The binder covered a surface of class 1 chitin synthase from Mucorineae (the sequence used may be a single domain) made up of a helical stretch and neighbouring loops, with exposed hydrophobic side chains set among charged and polar ones. The binder itself was an 81-residue helical minibinder. None of the designs was made or assayed, so all structures and binding effects here are computed predictions.

Target sequence: MPPNIILAAPNSTTSSSLVTPASKKDEDQVFTWNEVYHYVSTNQIKSIHRNKQVQTVYNQWMKDTLSKYGSIENYLLSTKLHFKPIEDKNRPPVIILPNDFPYSVEEGIKHILLWSQIPLSQSYIEEILEANYGSKTYEWVYFVNPPEIQSVRKLPHVHVFMRQHIN

Starting binder: QYVKSDKEIVQERIEEHKAFLREAIESEPEAAEAAARLLALMEKYNGFPGEEASEEDREEVMRLLEELFDKSKMAEYLQRD

Backbone model:
């Protein structure tokens, strides 16, 4: 089964803008909510990226972590991801963490990760987000990396962007 | 659904890193020597050298990782996590 690329329903008329996928021109771009929503909803997740400063810190952290722990998965399982046993495979334990190296999004947008031992269904993701944040308070979009990227990754996780509703 | 142990998850990731290095050796001429040297270290330690490895090997891994981040798709391979 392919990974779920799961999008929140649009909450207004969407204005489509053409963004060329080959552009790498602005390493310091700050993505607005509308841009994030557009790129996630149209499966253009590679268009969203970290700014230069955060990317530099992330790259150095990655090198250090690989050198010390042997893999990023070993780091995570040793230090952050202490899963409880799975009692219901349809509802596995989920650990919610902020992304320590978030993509370059405007102030007010949270970038969080949902970690699990087995892939999460769309309905369960919605249940988790509703229980922890609430759709009356927050709007959200989320994605799982495409299979070609995800096949090199061994710990399932869902990227979530969310913000409080604008009055 | 089968749930992999922590050891299995880590071992599979180590094998994926080795596979990436083998592909770099074959397809990225400017990175090939560094990739071959890092692969040799990963074979020696069955993964990246940790605290148990000699200081020389740990320093070499750091130099090789920095070189591969510059010369290969290693950064792209790792950046999306």
């Amino acid at each position: 089964m392919p990974p779920n690329i799961i999008l929140a329903a649009p909450n207004s008329t969407t204005s489509s803008s053409l963004v060329t996928p080959a552009s790498k021109k602005d390493e310091d771009q700050v993505f607005t909510w509308n841009e994030v929503y557009h790129y996630v909803s149209t499966n253009q997740i590679k268009s969203i990226h970290r700014n230069k400063q955060v990317q530099t810190v992330y790259n150095q952290w990655m090198k250090d972590t690989l050198s010390k722990y042997g893999s990023i998965e070993n780091y995570l399982l040793s230090t952050k991801l202490h899963f409880k046993p799975i009692e219901d495979k349809n509802r596995p334990p989920v650990i919610i963490l902020p992304n320590d190296f978030p993509y370059s999004v405007e102030e007010g947008i949270k970038h969080i990760l949902l970690w699990s031992q087995i892939p999460l269904s769309q309905s369960y993701i919605e249940e988790i987000l509703e229980a922890n944040y609430g759709s009356k308070t927050y709007e959200w979009v989320y994605f799982v990396n495409p299979p070609e990227i995800q096949s090199v990754r061994k710990l399932p996780h869902v990227h979530v962007f969310m913000r409080q509703h604008i009055n | 659904q089968y749930v992999k142990s922590d050891k299995e998850i880590v071992q599979e990731r180590i094998e994926e890193h080795k596979a990436f290095l083998r592909e770099a050796i074959e397809s990225e001429p400017e990175a090939a020597e560094a990739a071959a040297r890092l692969l040799a270290l990963m074979e020696k330690y069955n993964g990246f050298p940790g605290e148990e490895a000699s200081e020389e090997d740990r320093e070499e891994v750091m130099r090789l990782l920095e070189e591969l981040f510059d010369k290969s798709k290693m950064a792209e391979y790792l950046q999306r996590d």

In the starting model, the binder's first helix lay along target E73, N74, L77 and the loop around K154. Its third helix covered target K63 and L66, and its C-terminal end reached target R50, Y58 and M62. Every substitution below was in the binder.

## Mutant 1: L78F

L78F appeared beneficial to predicted binding. In the binder's fourth helix, leucine had rested against target M62 and made a backbone hydrogen bond to target Y58. Phenylalanine kept both, extended the packing to target L66 and added a backbone hydrogen bond to target S151. The larger ring probably covered the hydrophobic methionine and leucine patch more fully.

Elsewhere, binder R13, L65 and D81 gained contacts with target R153, S67 and N145 respectively, while binder F69 lost target N59. This mutant became the best design so far.

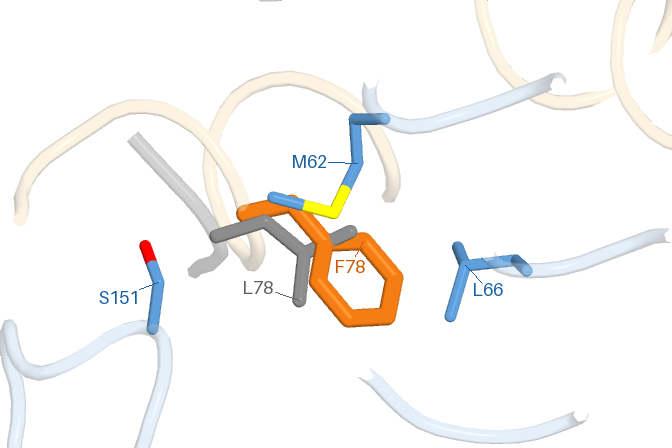
L78F beside target M62, L66 and S151, with the old side chain in gray, the new one in orange and target residues in blue. The close-ups each come from a single predicted structure, whose polar contacts are dashed; some don't hold up in repeat predictions, and the text doesn't count them.

## Mutant 2: E12R

The short version for E12R: likely much worse binding. The glutamate, in the binder's first helix, had formed a salt bridge with target K154. With arginine there, the complex could not be modelled reliably. Reversing the charge presumably turned an attraction to the lysine into a repulsion, and the substitution was dropped.

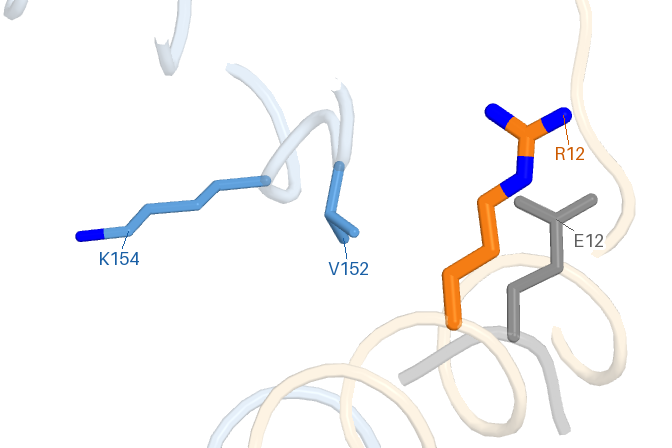
E12R with target V152 and K154.

## Mutant 3: E16L

Swapping in E16L was predicted to leave a far weaker binder. One helical turn beyond position 12, this glutamate both lay against target K154 and paired with its charge. The leucine mutant had no dependable binding geometry. Leucine can touch the hydrocarbon part of a lysine but offers nothing to its charged tip, which suggested that the acid mattered here too. E16 stayed.

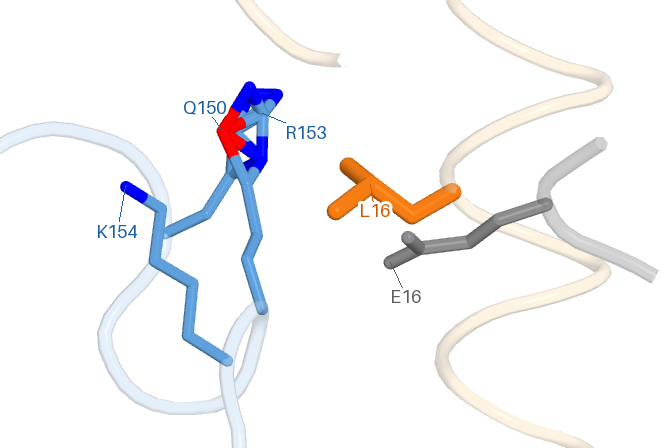
E16L with target Q150, R153 and K154.

## Mutant 4: P49A

In terms of predicted binding, P49A made the binder superior to the best design so far. The proline, in a binder loop, had only grazed target S67, and alanine just brushed target S67 and K68. Such faint contacts did not explain the gain, though removing the proline ring may have let the loop settle more comfortably. P49A was carried forward with L78F.

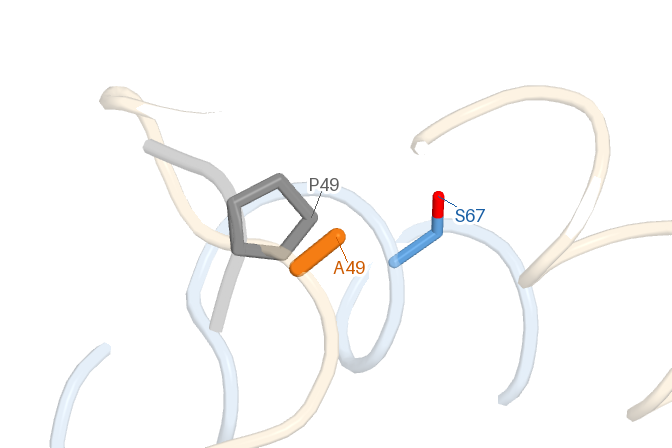
P49A near target S67.

## Mutant 5: S54P

With S54P, the binder was expected to engage the target about as before. Neither serine nor proline at this loop position made lasting contact with the target. Proline restricts the backbone, but any stiffening here apparently made little difference to the interface. The serine was retained.

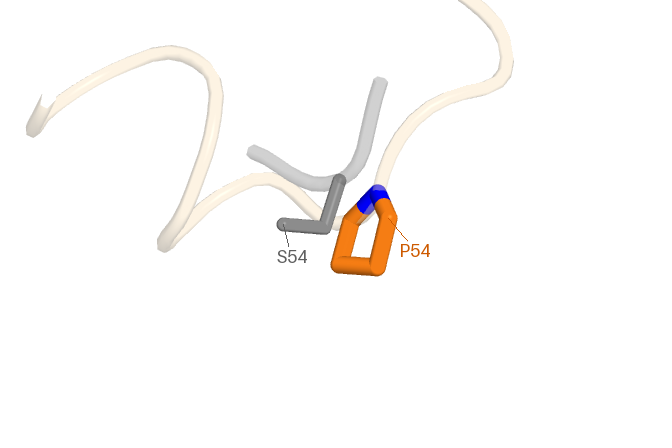
S54P, with no target residue close enough to be drawn.

## Mutant 6: E66Q

Due to E66Q, the modelled interaction was undermined. The glutamate, in the binder's third helix, had lain against target K63. Glutamine kept that contact and even made a hydrogen bond to the lysine. Since the two side chains are nearly the same shape, the likely cost was the missing negative charge, which a neutral hydrogen bond did not make up for. The substitution was not kept.

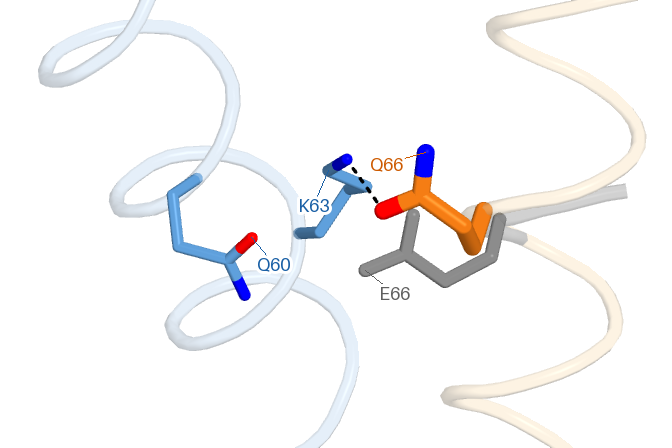
E66Q with target Q60 and K63.

## Mutant 7: V3I

V3I appeared inconsequential for predicted binding. Valine in the binder's N-terminal loop sat against target I86, and isoleucine did the same. Both are branched hydrophobic residues that suit this neighbour, and the extra carbon found no new partner. Position 3 remained valine.

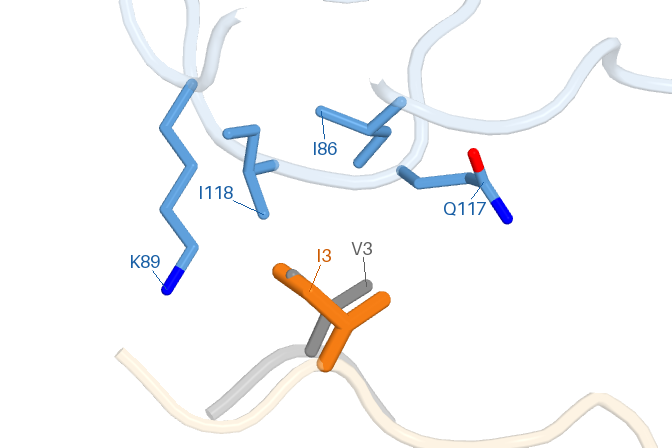
V3I with target I86, K89, Q117 and I118.

## Mutant 8: V10I

The short version for V10I: likely no real change in binding. From the binder's first helix, valine touched target N74, while isoleucine reached target L77 as well. The added hydrophobic contact was evidently too minor to matter, a reminder that a longer contact list need not mean a better design. The substitution was left out.

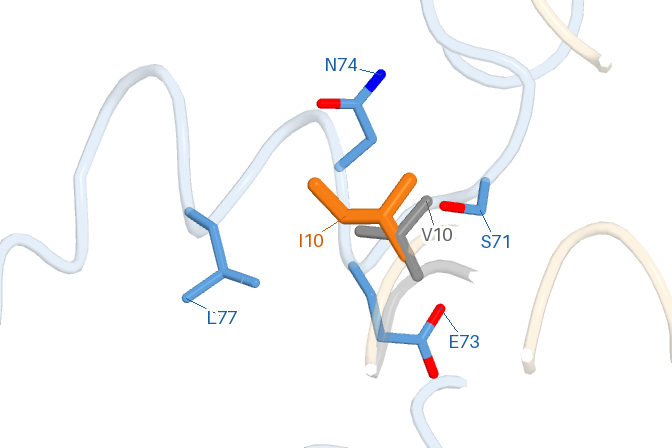
V10I with target S71, E73, N74 and L77.

## Mutant 9: R13W

Swapping in R13W left a binder predicted to be much weaker. This first-helix arginine had lain against target S71, E73, R153 and K154, formed a salt bridge with E73 and donated a hydrogen bond to the backbone of target S151. The tryptophan mutant could not be placed on the target with any certainty.

Tryptophan would have removed the like-charge proximity to target R153, but a rigid, neutral ring probably could not replace a flexible, charged side chain serving so many polar partners. R13 was retained.

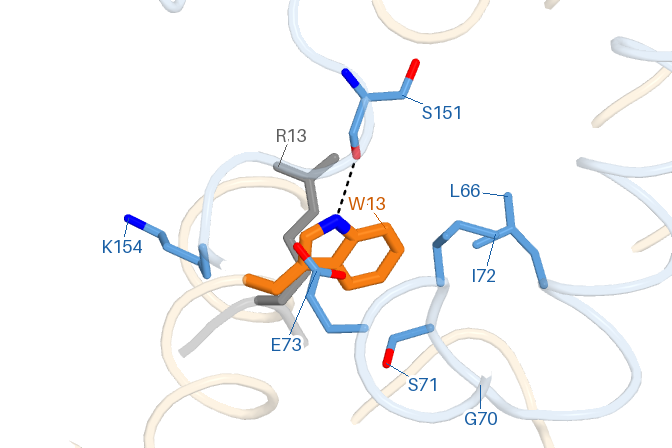
R13W with target residues including S71, E73, S151 and K154.

## Mutant 10: M62I

As far as predicted binding went, M62I put the binder on par with the best design so far. The binder's methionine, in its third helix, had rested on target K63 and D64. Isoleucine touched target S67 instead, and binder E16 picked up a salt bridge with target R153. These changes seem to have roughly balanced out, so methionine stayed.

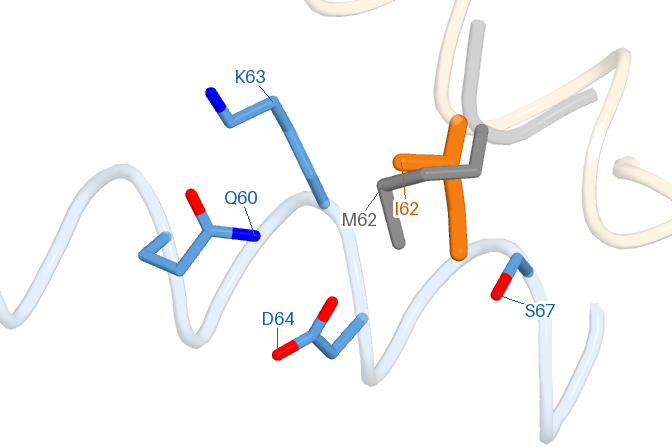
Binder M62I with target Q60, K63, D64 and S67.

## Mutant 11: Q79G

With Q79G, the binder was expected to bind the target far more readily. In the binder's C-terminal loop, the glutamine had used its backbone to hydrogen bond with target R50 and Q55. Glycine gave up those bonds and only skimmed target I149 and S151.

The more telling change was next door, where binder R80 lost a backbone hydrogen bond to target Y103 and formed a backbone-to-backbone one with target I149. Binder F48 also came away from target L66. Having no side chain and a wide range of backbone angles, glycine probably let the tail lie closely along the target loop. Q79G joined L78F+P49A in the best design so far.

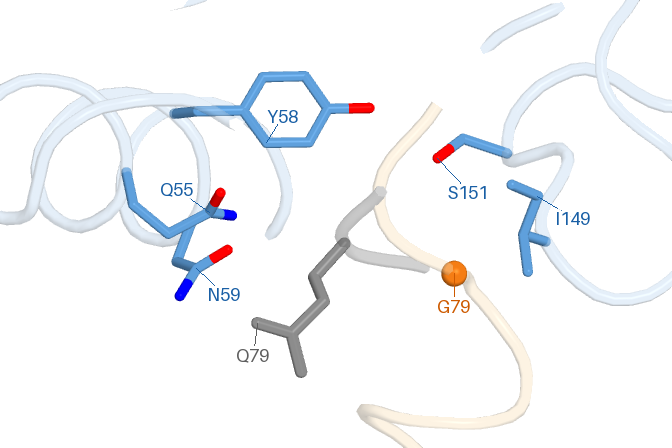
Q79G with target Q55, Y58, N59, I149 and S151.

## Mutant 12: M62Y

Due to M62Y, the predicted interaction was weakened. Tyrosine lay against target K63 and D64, just as the binder's methionine had. However, binder R13 lost target S71 and binder L65 lost target S67, although binder V10 gained target E73 and binder K4 moved away from the like charge of target K154. Given that isoleucine had been tolerated, the bulky ring may have nudged the helices out of their preferred seating. It was not adopted.

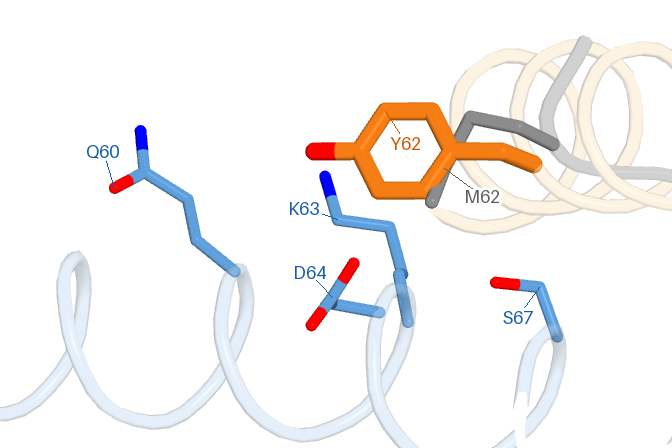
Binder M62Y with target Q60, K63, D64 and S67.

## Mutant 13: G79F

G79F appeared highly detrimental to predicted binding. Where glycine had made only glancing contacts, phenylalanine pressed against target L66 and made a backbone hydrogen bond to target S151. Binder F48 also returned to target L66.

But binder R80 lost its backbone pairing with target I149, binder Y77 lost its backbone hydrogen bond to target R153, and binder L65 left target S67. That pairing with I149 had been missing with glutamine too, so a sizeable side chain here probably kept the tail from its best path. Glycine stayed.

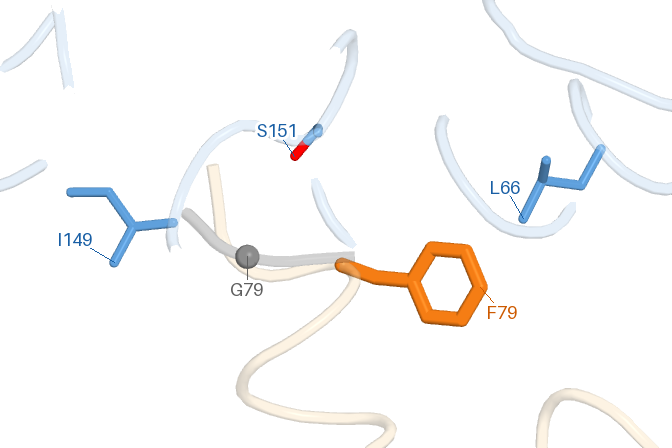
G79F with target L66, I149 and S151.

## Mutant 14: E76K

The short version for E76K: likely worse binding. In the binder's fourth helix, both glutamate and lysine were only marginally in touch with target E148 and R153, and the only other change was that binder F48 regained target L66. The contacts did not account for the loss, though a positive charge may have been unwelcome near target R153 and K154. E76 was kept.

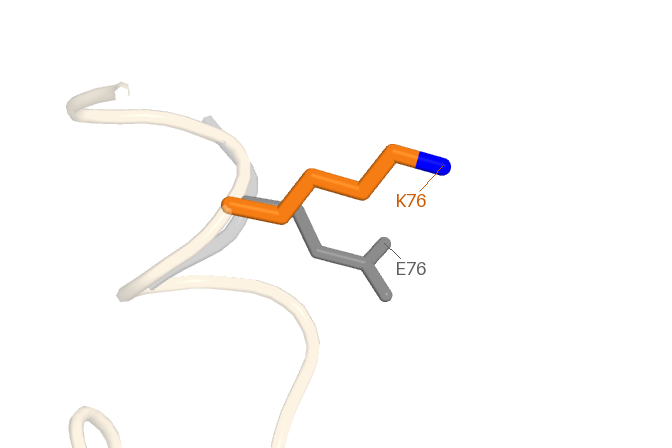
E76K, with no target residue near enough to be drawn.

## Mutant 15: E66H

Swapping in E66H was predicted to give a far weaker binder. In the best design so far, this glutamate both lay against target K63 and formed a salt bridge with it. The histidine mutant yielded no trustworthy model of the complex. Like glutamine, histidine lacks the negative charge, and its shorter, stiffer shape may explain why it fared worse still. The substitution was discarded.

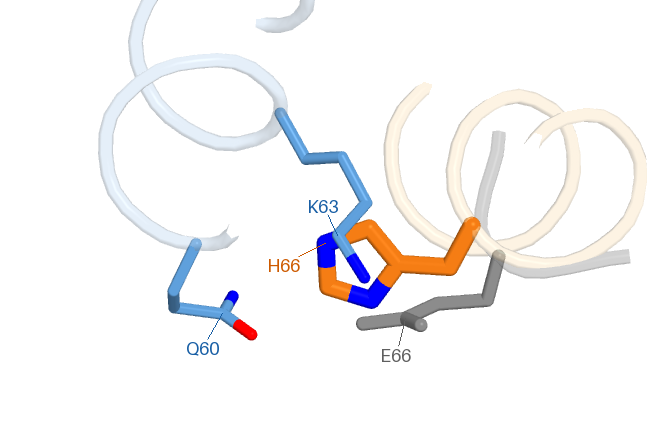
E66H laid onto the earlier design's pose, with target Q60 and K63.

## The overall best design

The best design carried P49A+L78F+Q79G. Its predicted binding was far better than that of the start, and its interface was modelled with confidence.

Final binder: QYVKSDKEIVQERIEEHKAFLREAIESEPEAAEAAARLLALMEKYNGFAGEEASEEDREEVMRLLEELFDKSKMAEYFGRD

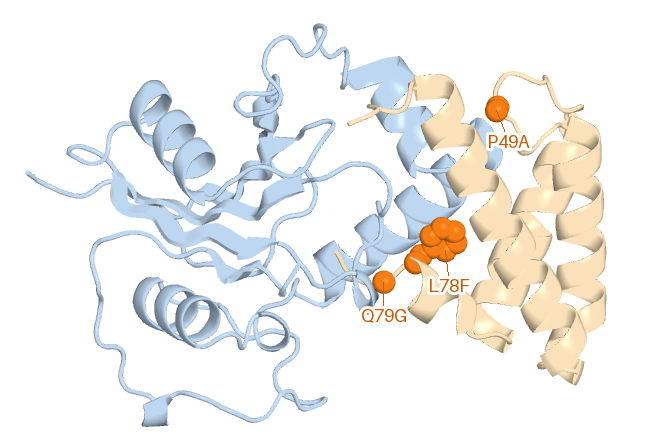
The final complex, with the target in pale blue, the binder in pale orange and the side chains that differ from the start as orange spheres.

## What this target wants

The predictions favored matching the target's exposed charges: glutamates at binder positions 12 and 16 for target K154, glutamate at 66 for target K63, and arginine at 13 for target E73 and the backbone of S151. Every replacement tried at these positions lowered predicted binding.

They also favored phenylalanine at binder position 78, over target M62 and L66, followed by glycine at 79. In the final model, this arrangement had binder R80 and D81 pairing with the backbone of target I149, and D81 hydrogen bonding to target N145, H157 and H159. Alanine was preferred to proline at binder position 49, for unclear reasons.

Binder positions 3, 10 and 62 accepted isoleucine without gain, and 54 accepted proline. The things to avoid, going by these models, were removing or reversing the paired charges, placing lysine at binder position 76, and putting bulky rings at 62 or 79.